Editing a minibinder against ribosomal protein uL30-like sequence

The target was an archaeal large ribosomal subunit protein uL30-like ferredoxin-like fold domain-containing protein, possibly one domain of it.

Target sequence: MICIIRIKGQVGINKDVKETLFRLRLRRKYSCITLETTKENMGMLKKVRSFVSYGEISKETYEELLKKRGKKVQGKLKPFFRLHPPRGGAETKVHYPKGILGENKEMDKLVGRML

Starting binder: GEALYNLIVNFLNAADEALDIFVYHLARSKNPRLKRRIREAIAFFNERVDAVEDAIDNGMEPKDLADLVYKNAGLLRDEYISAMREIIRDQ

The two are predicted to dock like this:
Amino acid sequence: MICIIRIKGQVGINKDVKETLFRLRLRRKYSCITLETTKENMGMLKKVRSFVSYGEISKETYEELLKKRGKKVQGKLKPFFRLHPPRGGAETKVHYPKGILGENKEMDKLVGRML
Amino acid sequence: GEALYNLIVNFLNAADEALDIFVYHLARSKNPRLKRRIREAIAFFNERVDAVEDAIDNGMEPKDLADLVYKNAGLLRDEYISAMREIIRDQ
Repeated sequence: MICIIRIKGQVGINKDVKETLFRLRLRRKYSCITLETTKENMGMLKKVRSFVSYGEISKETYEELLKKRGKKVQGKLKPFFRLHPPRGGAETKVHYPKGILGENKEMDKLVGRML
Repeated sequence: GEALYNLIVNFLNAADEALDIFVYHLARSKNPRLKRRIREAIAFFNERVDAVEDAIDNGMEPKDLADLVYKNAGLLRDEYISAMREIIRDQ
């Protein structure tokens, strides 16, 4: 299960990236989704990878995400989560491991800091 | 089309800019009443933004969605002015 969190705001984003983020429901900073590793999903992720943090999360992390940030509308779980900025701060302009942008091999930790 | 997309993106951007300002003042205030007021403004903003995003995901018709965005933009503008008056008065 891949978790994706929007890190960069709206400034300096080309139209194709904006549309892809919009389709993924990553429309606001710190919006969060989970995706299956399908060919289509990985293609969309590739387009936006410089604007997000992403990586594998454990089942335990996903359960905490649902518990703390899950919201239902008309009895249906919303297809995205709203996270808080990471506790302890984060370098949002630099890639993992120095910052949080791009592929993050410690995604469980990042998600936990944003719950 | 593109006009509606731009309307929505501009709405979301403006809401996020206001929320950044609220978060900044919340973190720096030592006045419990002001902190409560700012938290209420943040919640109000997030509720209005969520309503717009829910409408998008539920397939609301473009005309109705545009009307919803205009309505919520007005509500957020009024809330922003009210909250900022309290912030400025406390400085």

All structures and outcomes here came from prediction, and none was measured.

1. The edit V23Y, in the binder's first helix, was predicted to be helpful. Val23 had made no steady contact, whereas the tyrosine lay against His84 and Pro85 in a target loop, probably because its ring spanned a gap that valine could not. Binder Asp16 also gained packing and a backbone hydrogen bond with target Lys29, while binder Asn13 lost its hydrogen bond to target Gln10. This variant replaced the start as the reference, the best design so far and the base for further edits.

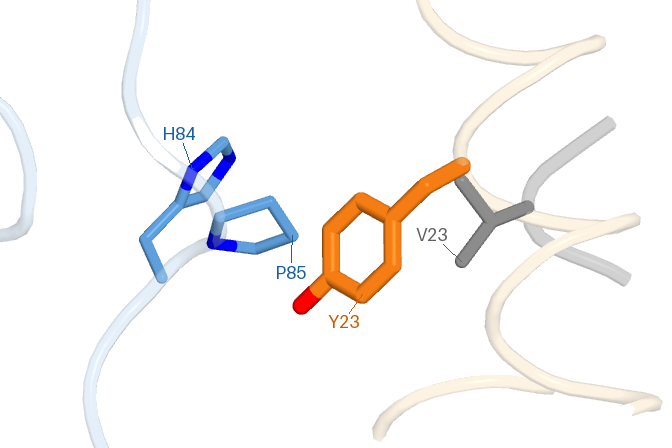
V23Y is shown with the old side chain in gray, the new one in orange, and target His84 and Pro85 in blue. Each close-up shows one of several predicted models, with close polar atoms joined by dashes; the description keeps to bonds found in a majority of the models.

2. L12W and D16F in the first helix, with D57W in the second, came out far behind in the prediction. In the reference, Leu12 rested on target Arg27 and Arg28, Asp16 formed a salt bridge with target Arg28, and Asp57 paired with target Arg25 and Arg27. The variant could not be placed reliably on the target. Adding three bulky rings while removing two acids plausibly suited this basic surface poorly.

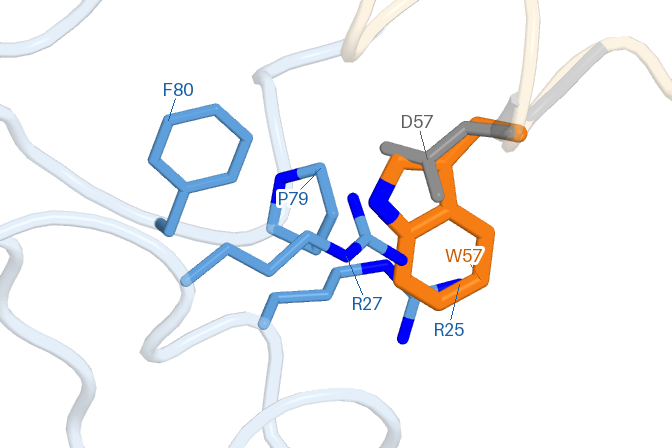
D57W is shown near target Arg25, Arg27, Pro79 and Phe80, with the variant laid onto the earlier design's pose.

3. Together, Y5F, D16Q and D50E were predicted to be harmful. Phe5 stayed against target Phe22, and Glu50 kept the aspartate's salt bridges to target Lys71, Lys78 and Arg82. Neutral Gln16, however, lost the bridge to target Arg28 and the hydrogen bond to the target's Lys29 backbone, and binder Glu53 parted from target Arg27. The lost charge pairs were a likely cause, though this step isolated none of the edits.

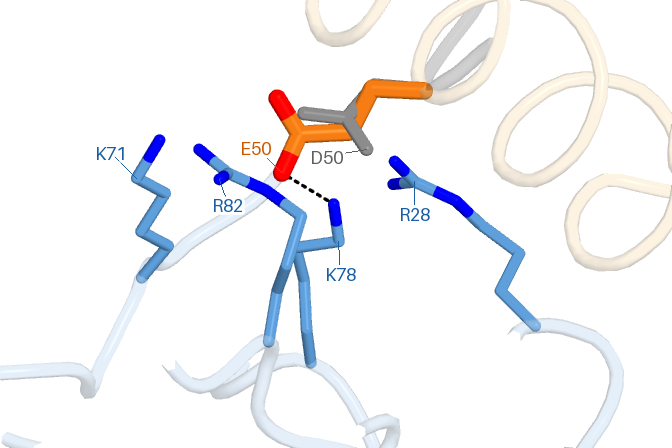
D50E is shown with target Arg28, Lys71, Lys78 and Arg82.

4. E53N, in the second helix, fell far behind the reference in the prediction. Glu53 had lain against target Arg27 and Phe80 and formed a salt bridge with that arginine. The shorter, uncharged asparagine only grazed target Arg27 and Arg28, suggesting that this position needed a negative charge.

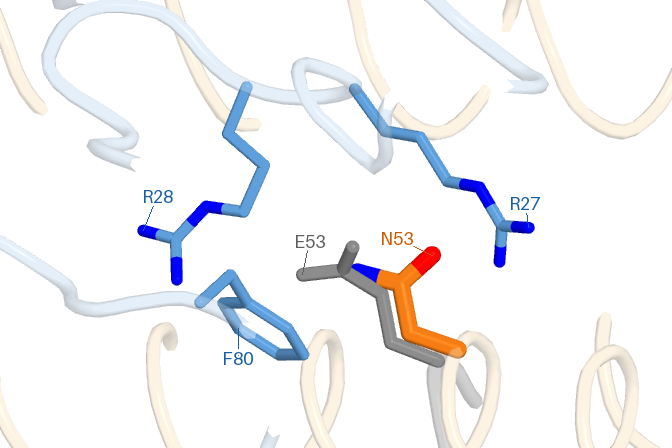
E53N is shown beside target Arg27, Arg28 and Phe80.

5. On its own, Y5F came out ahead in the prediction and was carried forward. Removing the hydroxyl cost a hydrogen bond to the backbone of target Lys18, but the ring now lay along Lys18, Glu19 and Phe22 of the target helix, where tyrosine had packed only against Phe22. The broader packing apparently outweighed the bond. This also pointed to D16Q, D50E or both as the trouble in step 3.

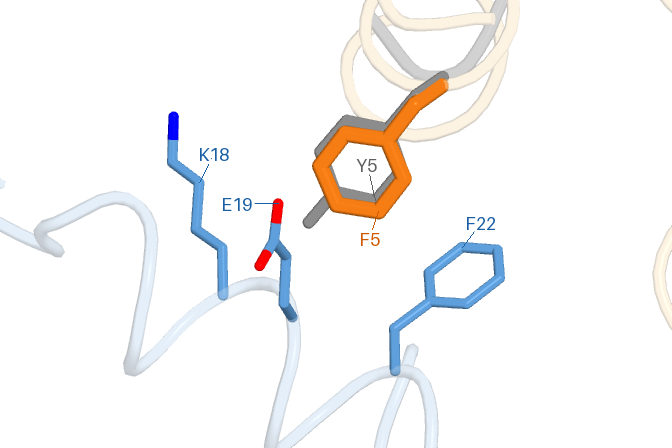
Y5F is shown against target Lys18, Glu19 and Phe22.

6. D57W alone was predicted to be very harmful. The tryptophan touched target Arg25, Val73 and Pro79, but could not replace the aspartate's salt bridges to target Arg25 and Arg27. Nearby, binder Glu53 lost target Arg27, and binder Ile56 left target Phe22. New nonpolar contact seemed a poor exchange for charge pairing here.

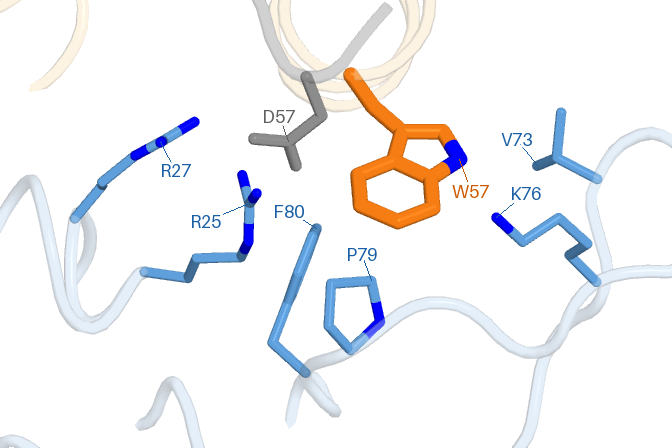
D57W is shown among target Arg25, Arg27, Val73, Lys76, Pro79 and Phe80.

7. The pair V9N and E53D came out ahead in the prediction and entered the reference. Val9, in the first helix, had rested on target Phe22, while asparagine only brushed that residue and target Gln10. Asp53 gave up the glutamate's packing but paired with target Arg25 as well as Arg27, and binder Asp50 lost a bridge to target Arg28. Keeping an acid at position 53 may explain the contrast with step 4, but the contacts did not clearly account for the gain, and neither edit could be credited alone.

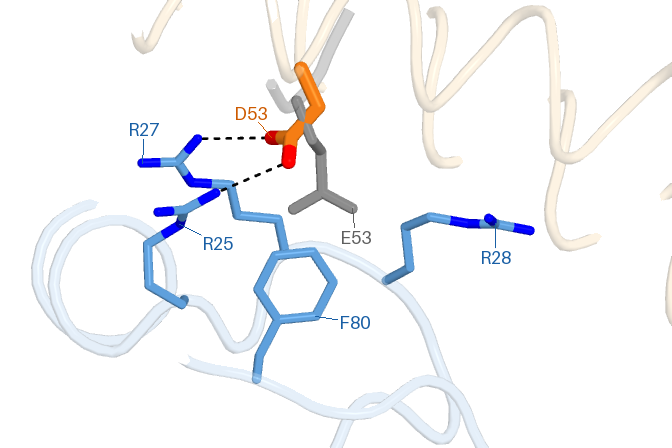
E53D is shown with target Arg25, Arg27, Arg28 and Phe80.

8. Combining N9H with D50Y put the design far behind in the prediction. His9 settled against target Lys18. Tyr50, in the second helix, contacted target Lys71, Phe80 and Arg82 at the cost of the aspartate's salt bridge to Arg82, and binder Asp16 stopped packing against target Lys29. Trading an acid for a ring may again have been costly, although the histidine could have contributed.

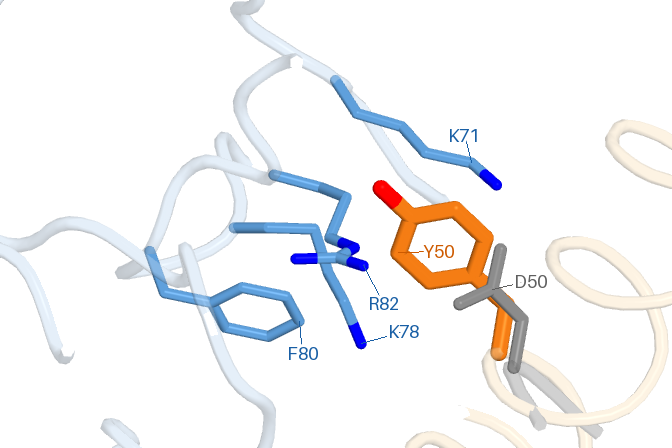
D50Y is shown near target Lys71, Lys78, Phe80 and Arg82.

9. N13R with N46Y was predicted to be very harmful. Arg13 touched target Gln10, as the asparagine had. Tyr46, in the second helix, lay against target Arg28 and Arg82 but lacked the hydrogen bond that Asn46 had made to Arg28. That loss, and an added positive charge facing a basic target, may have mattered, but the contacts changed little for so large a drop.

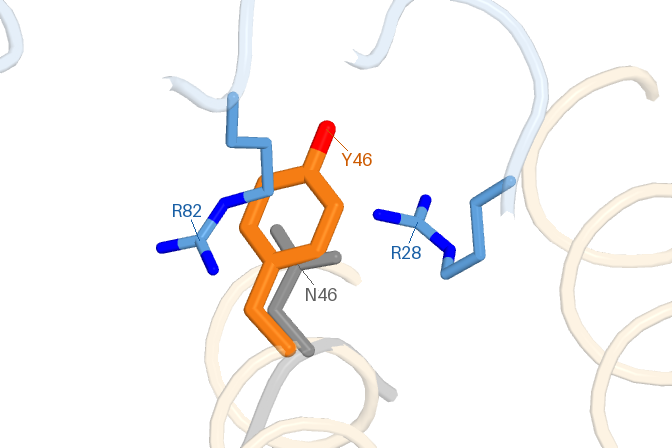
N46Y is shown beside target Arg28 and Arg82.

10. The variant carrying N9E, D16L and V49E landed far behind in the prediction. Both new acids found partners, Glu9 with target Arg6 and Glu49 with target Arg28 and Arg82. Leu16 packed against target Arg28, Lys29 and Tyr30 but could make neither of the aspartate's polar bonds. Binder Asp53 and Asp57 also lost bridges to target Arg25 and Arg27, respectively. New salt bridges apparently did not compensate for disturbing the existing ones.

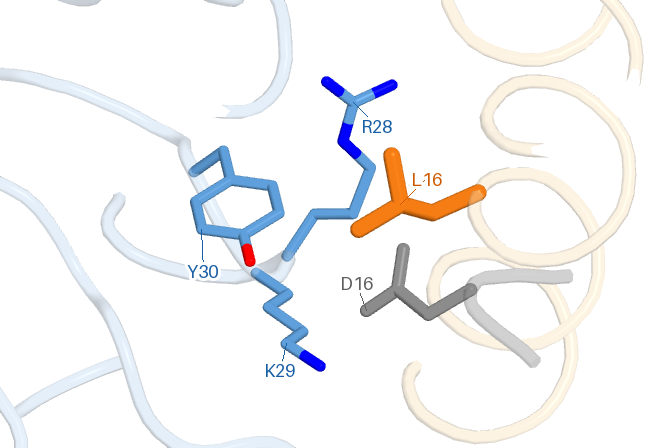
D16L is shown with target Arg28, Lys29 and Tyr30.

11. F5L was predicted to be harmful. Leucine kept contact with target Phe22 but no longer reached target Lys18 or Glu19, and binder Asp57 lost its bridge to target Arg27. Being hydrophobic seemed insufficient at position 5, where a flat ring covered more of the target helix than a branched side chain did.

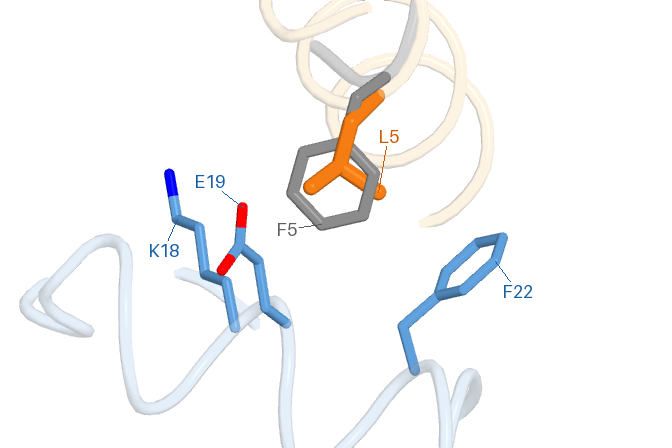
F5L is shown next to target Lys18, Glu19 and Phe22.

12. Made singly, N46Y came out behind in the prediction. The tyrosine preserved packing against target Arg82 but lost the hydrogen bond to target Arg28, so the small amide was probably the better partner for that arginine. The setback was smaller than in step 9, implying that N13R had added to the damage there.

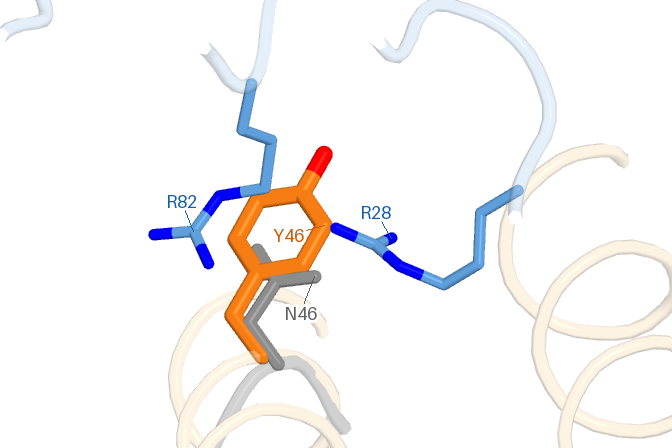
N46Y is shown with target Arg28 and Arg82.

13. With F5Q, the design fell behind the reference in the prediction. Glutamine held none of the ring's contacts with target Lys18, Glu19 and Phe22, and binder Glu2 lost its salt bridge to target Lys15. A flexible polar side chain presumably could not seat this end of the first helix as phenylalanine had.

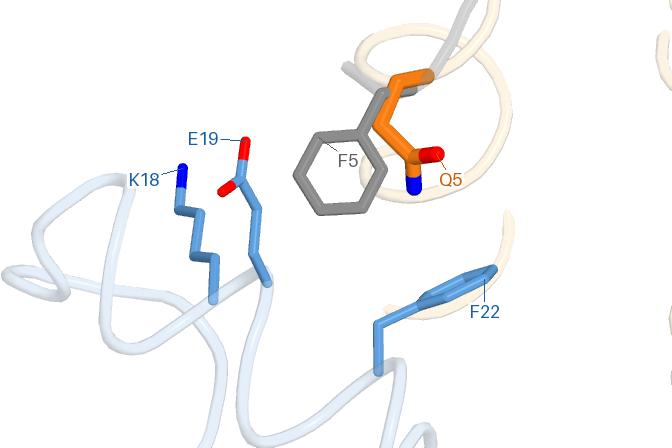
F5Q is shown near target Lys18, Glu19 and Phe22.

14. N9S was predicted to be harmful. Asn9 had made only glancing contact with target Gln10 and Phe22, and the shorter serine made no lasting contact at all. The extra reach may have been useful, but such faint contacts offered little explanation.

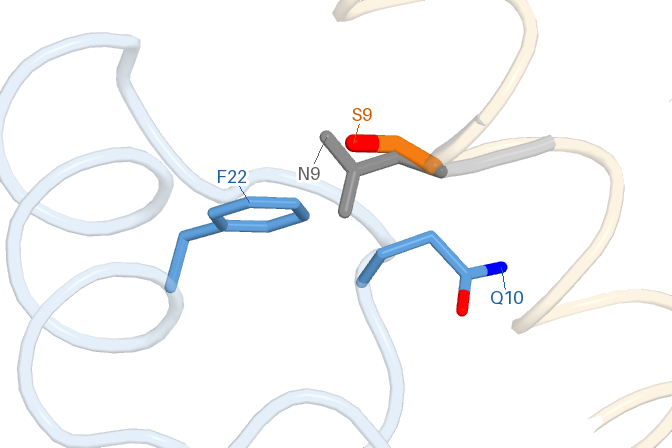
N9S is shown with target Gln10 and Phe22.

15. I56E and D57W, neighbors in the second helix, came out far behind in the prediction. Ile56 had lightly touched target Phe22 and Arg27, and glutamate formed a salt bridge with the latter. Trp57 rested on target Pro79 and lost both of the aspartate's bridges, while binder Asp53 exchanged target Arg27 for Arg82. An acid placed next door therefore did not rescue the tryptophan edit of step 6.

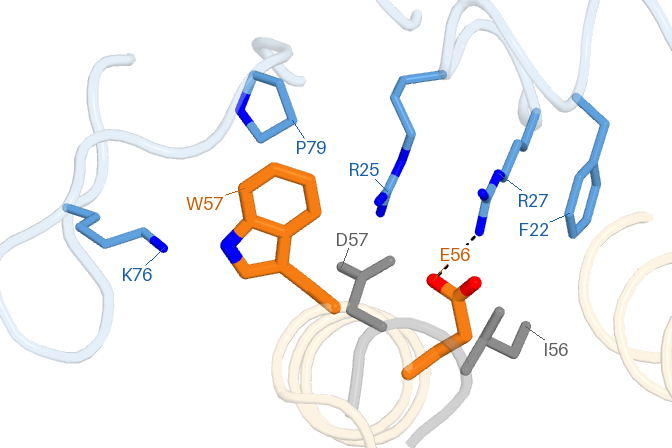
D57W and I56E are shown among target Phe22, Arg25, Arg27, Lys76 and Pro79.

16. As a group, L12F, D16G and D50S were predicted to be harmful. Phe12 contacted target Arg27, as leucine had. Gly16 lost all of the aspartate's contacts with target Arg28 and Lys29, and Ser50 held target Arg82 by a hydrogen bond instead of a salt bridge. New hydrogen bonds from binder Asn10 and Asn13 to target Gln10 apparently could not offset two missing acids. Glycine also tends to destabilize helices.

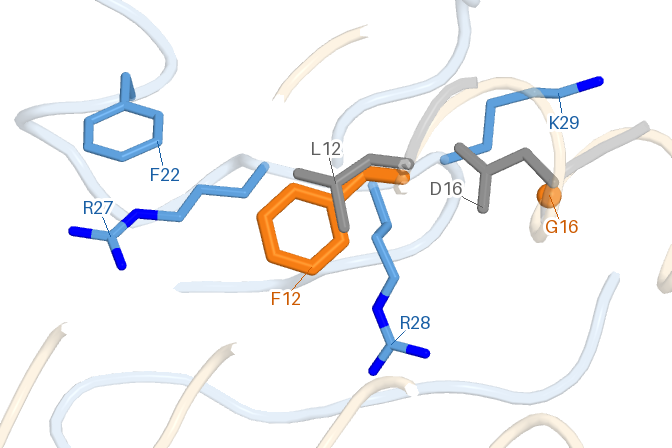
L12F and D16G are shown with target Phe22, Arg27, Arg28 and Lys29.

17. Pairing L12W with Y23F left the design far behind in the prediction. Trp12 spread beyond target Arg27 onto target Phe22 and Arg28, and Phe23 kept the tyrosine's packing against target His84 and Pro85. Meanwhile binder Phe5 lost target Glu19, and binder Asn46 lost its hydrogen bond to target Arg28. Crowding by tryptophan would fit both this step and step 2, but a role for the missing hydroxyl at position 23 could not be excluded.

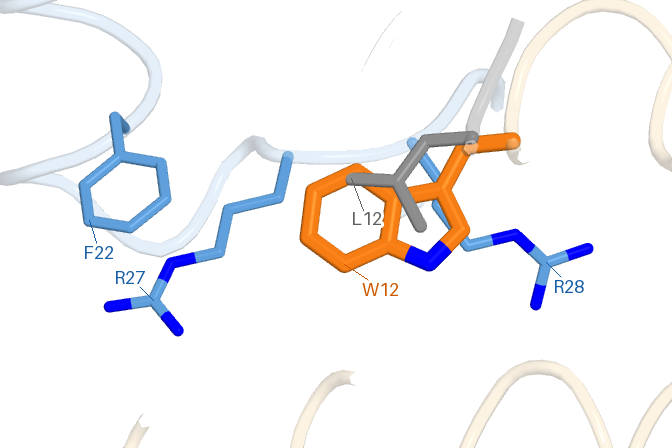
L12W is shown against target Phe22, Arg27 and Arg28.

18. Y23N together with D57E was predicted to be very harmful. Asn23 no longer reached target His84 and Pro85, undoing the contact gained in step 1. Glu57 retained the bridges to target Arg25 and Arg27, but binder Asp53 lost its own bridges to both. The missing ring, competition from the longer acid, or both could have been responsible.

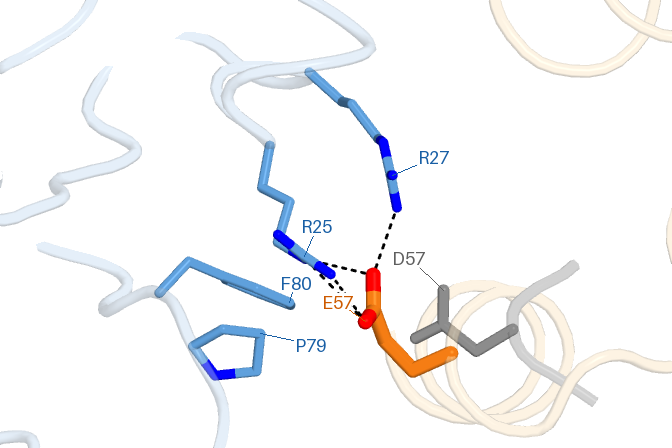
D57E is shown beside target Arg25, Arg27, Pro79 and Phe80.

19. V49A, D53E and N58A, all in the second helix, came out ahead in the prediction and were kept. Ala49 still touched target Arg28, and position 58 made no steady contact before or after. The restored Glu53 gave up target Arg25 but packed against target Arg27, Arg28 and Phe80 and paired with target Arg27 and Arg82. Binder Asp50 regained its bridge to target Arg28. The smaller alanine may have made room for this network, though the edits were not tested separately.

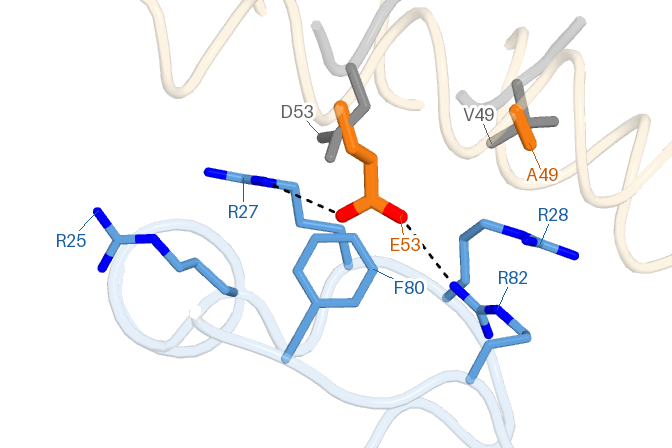
D53E and V49A are shown with target Arg25, Arg27, Arg28, Phe80 and Arg82.

The design from step 19 was the best overall, far ahead of the start in the prediction and with a confidently modelled interface. It carried Y5F, V9N, V23Y, V49A and N58A, with position 53 back at its original glutamate.

Final binder: GEALFNLINNFLNAADEALDIFYYHLARSKNPRLKRRIREAIAFFNERADAVEDAIDAGMEPKDLADLVYKNAGLLRDEYISAMREIIRDQ

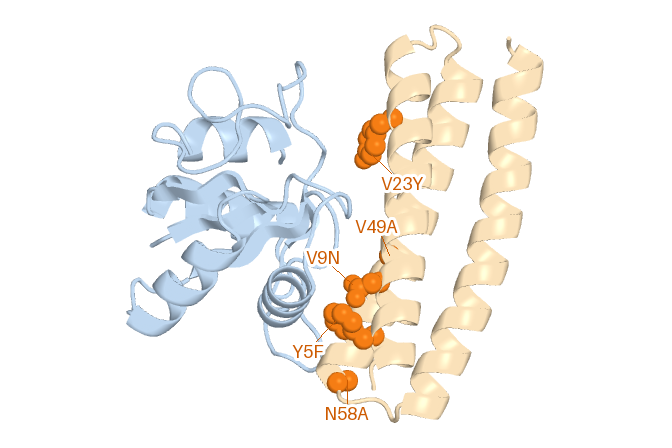
The whole final complex is shown with the target in pale blue, the binder in pale orange, and side chains that differ from the start as orange spheres.

Against this target, the predictions favored a set of acids facing the basic loops. Binder Asp16 engaged target Arg28 and the Lys29 backbone, Asp50 paired with target Arg28 and Arg82, and Asp57 paired with target Arg25 and Arg27. Position 53 wanted an acid facing target Arg27, with aspartate and glutamate each appearing in an improved design. Single edits supported the acids at 53 and 57, whereas the case for 16 and 50 rested on combined edits.

On either side of these charges, the predictions favored an aromatic ring: phenylalanine at binder position 5 against the target helix around Phe22, and tyrosine at 23 against target His84 and Pro85. They also preferred asparagine to tyrosine at 46, where it hydrogen-bonded to target Arg28, and asparagine to serine at 9. Leucine at 12 and alanine at 49 gave compact packing in the best design. The predictions disfavored replacing the central acids with neutral or bulky side chains, removing either ring and, less certainly, placing tryptophan at 12 or arginine at 13.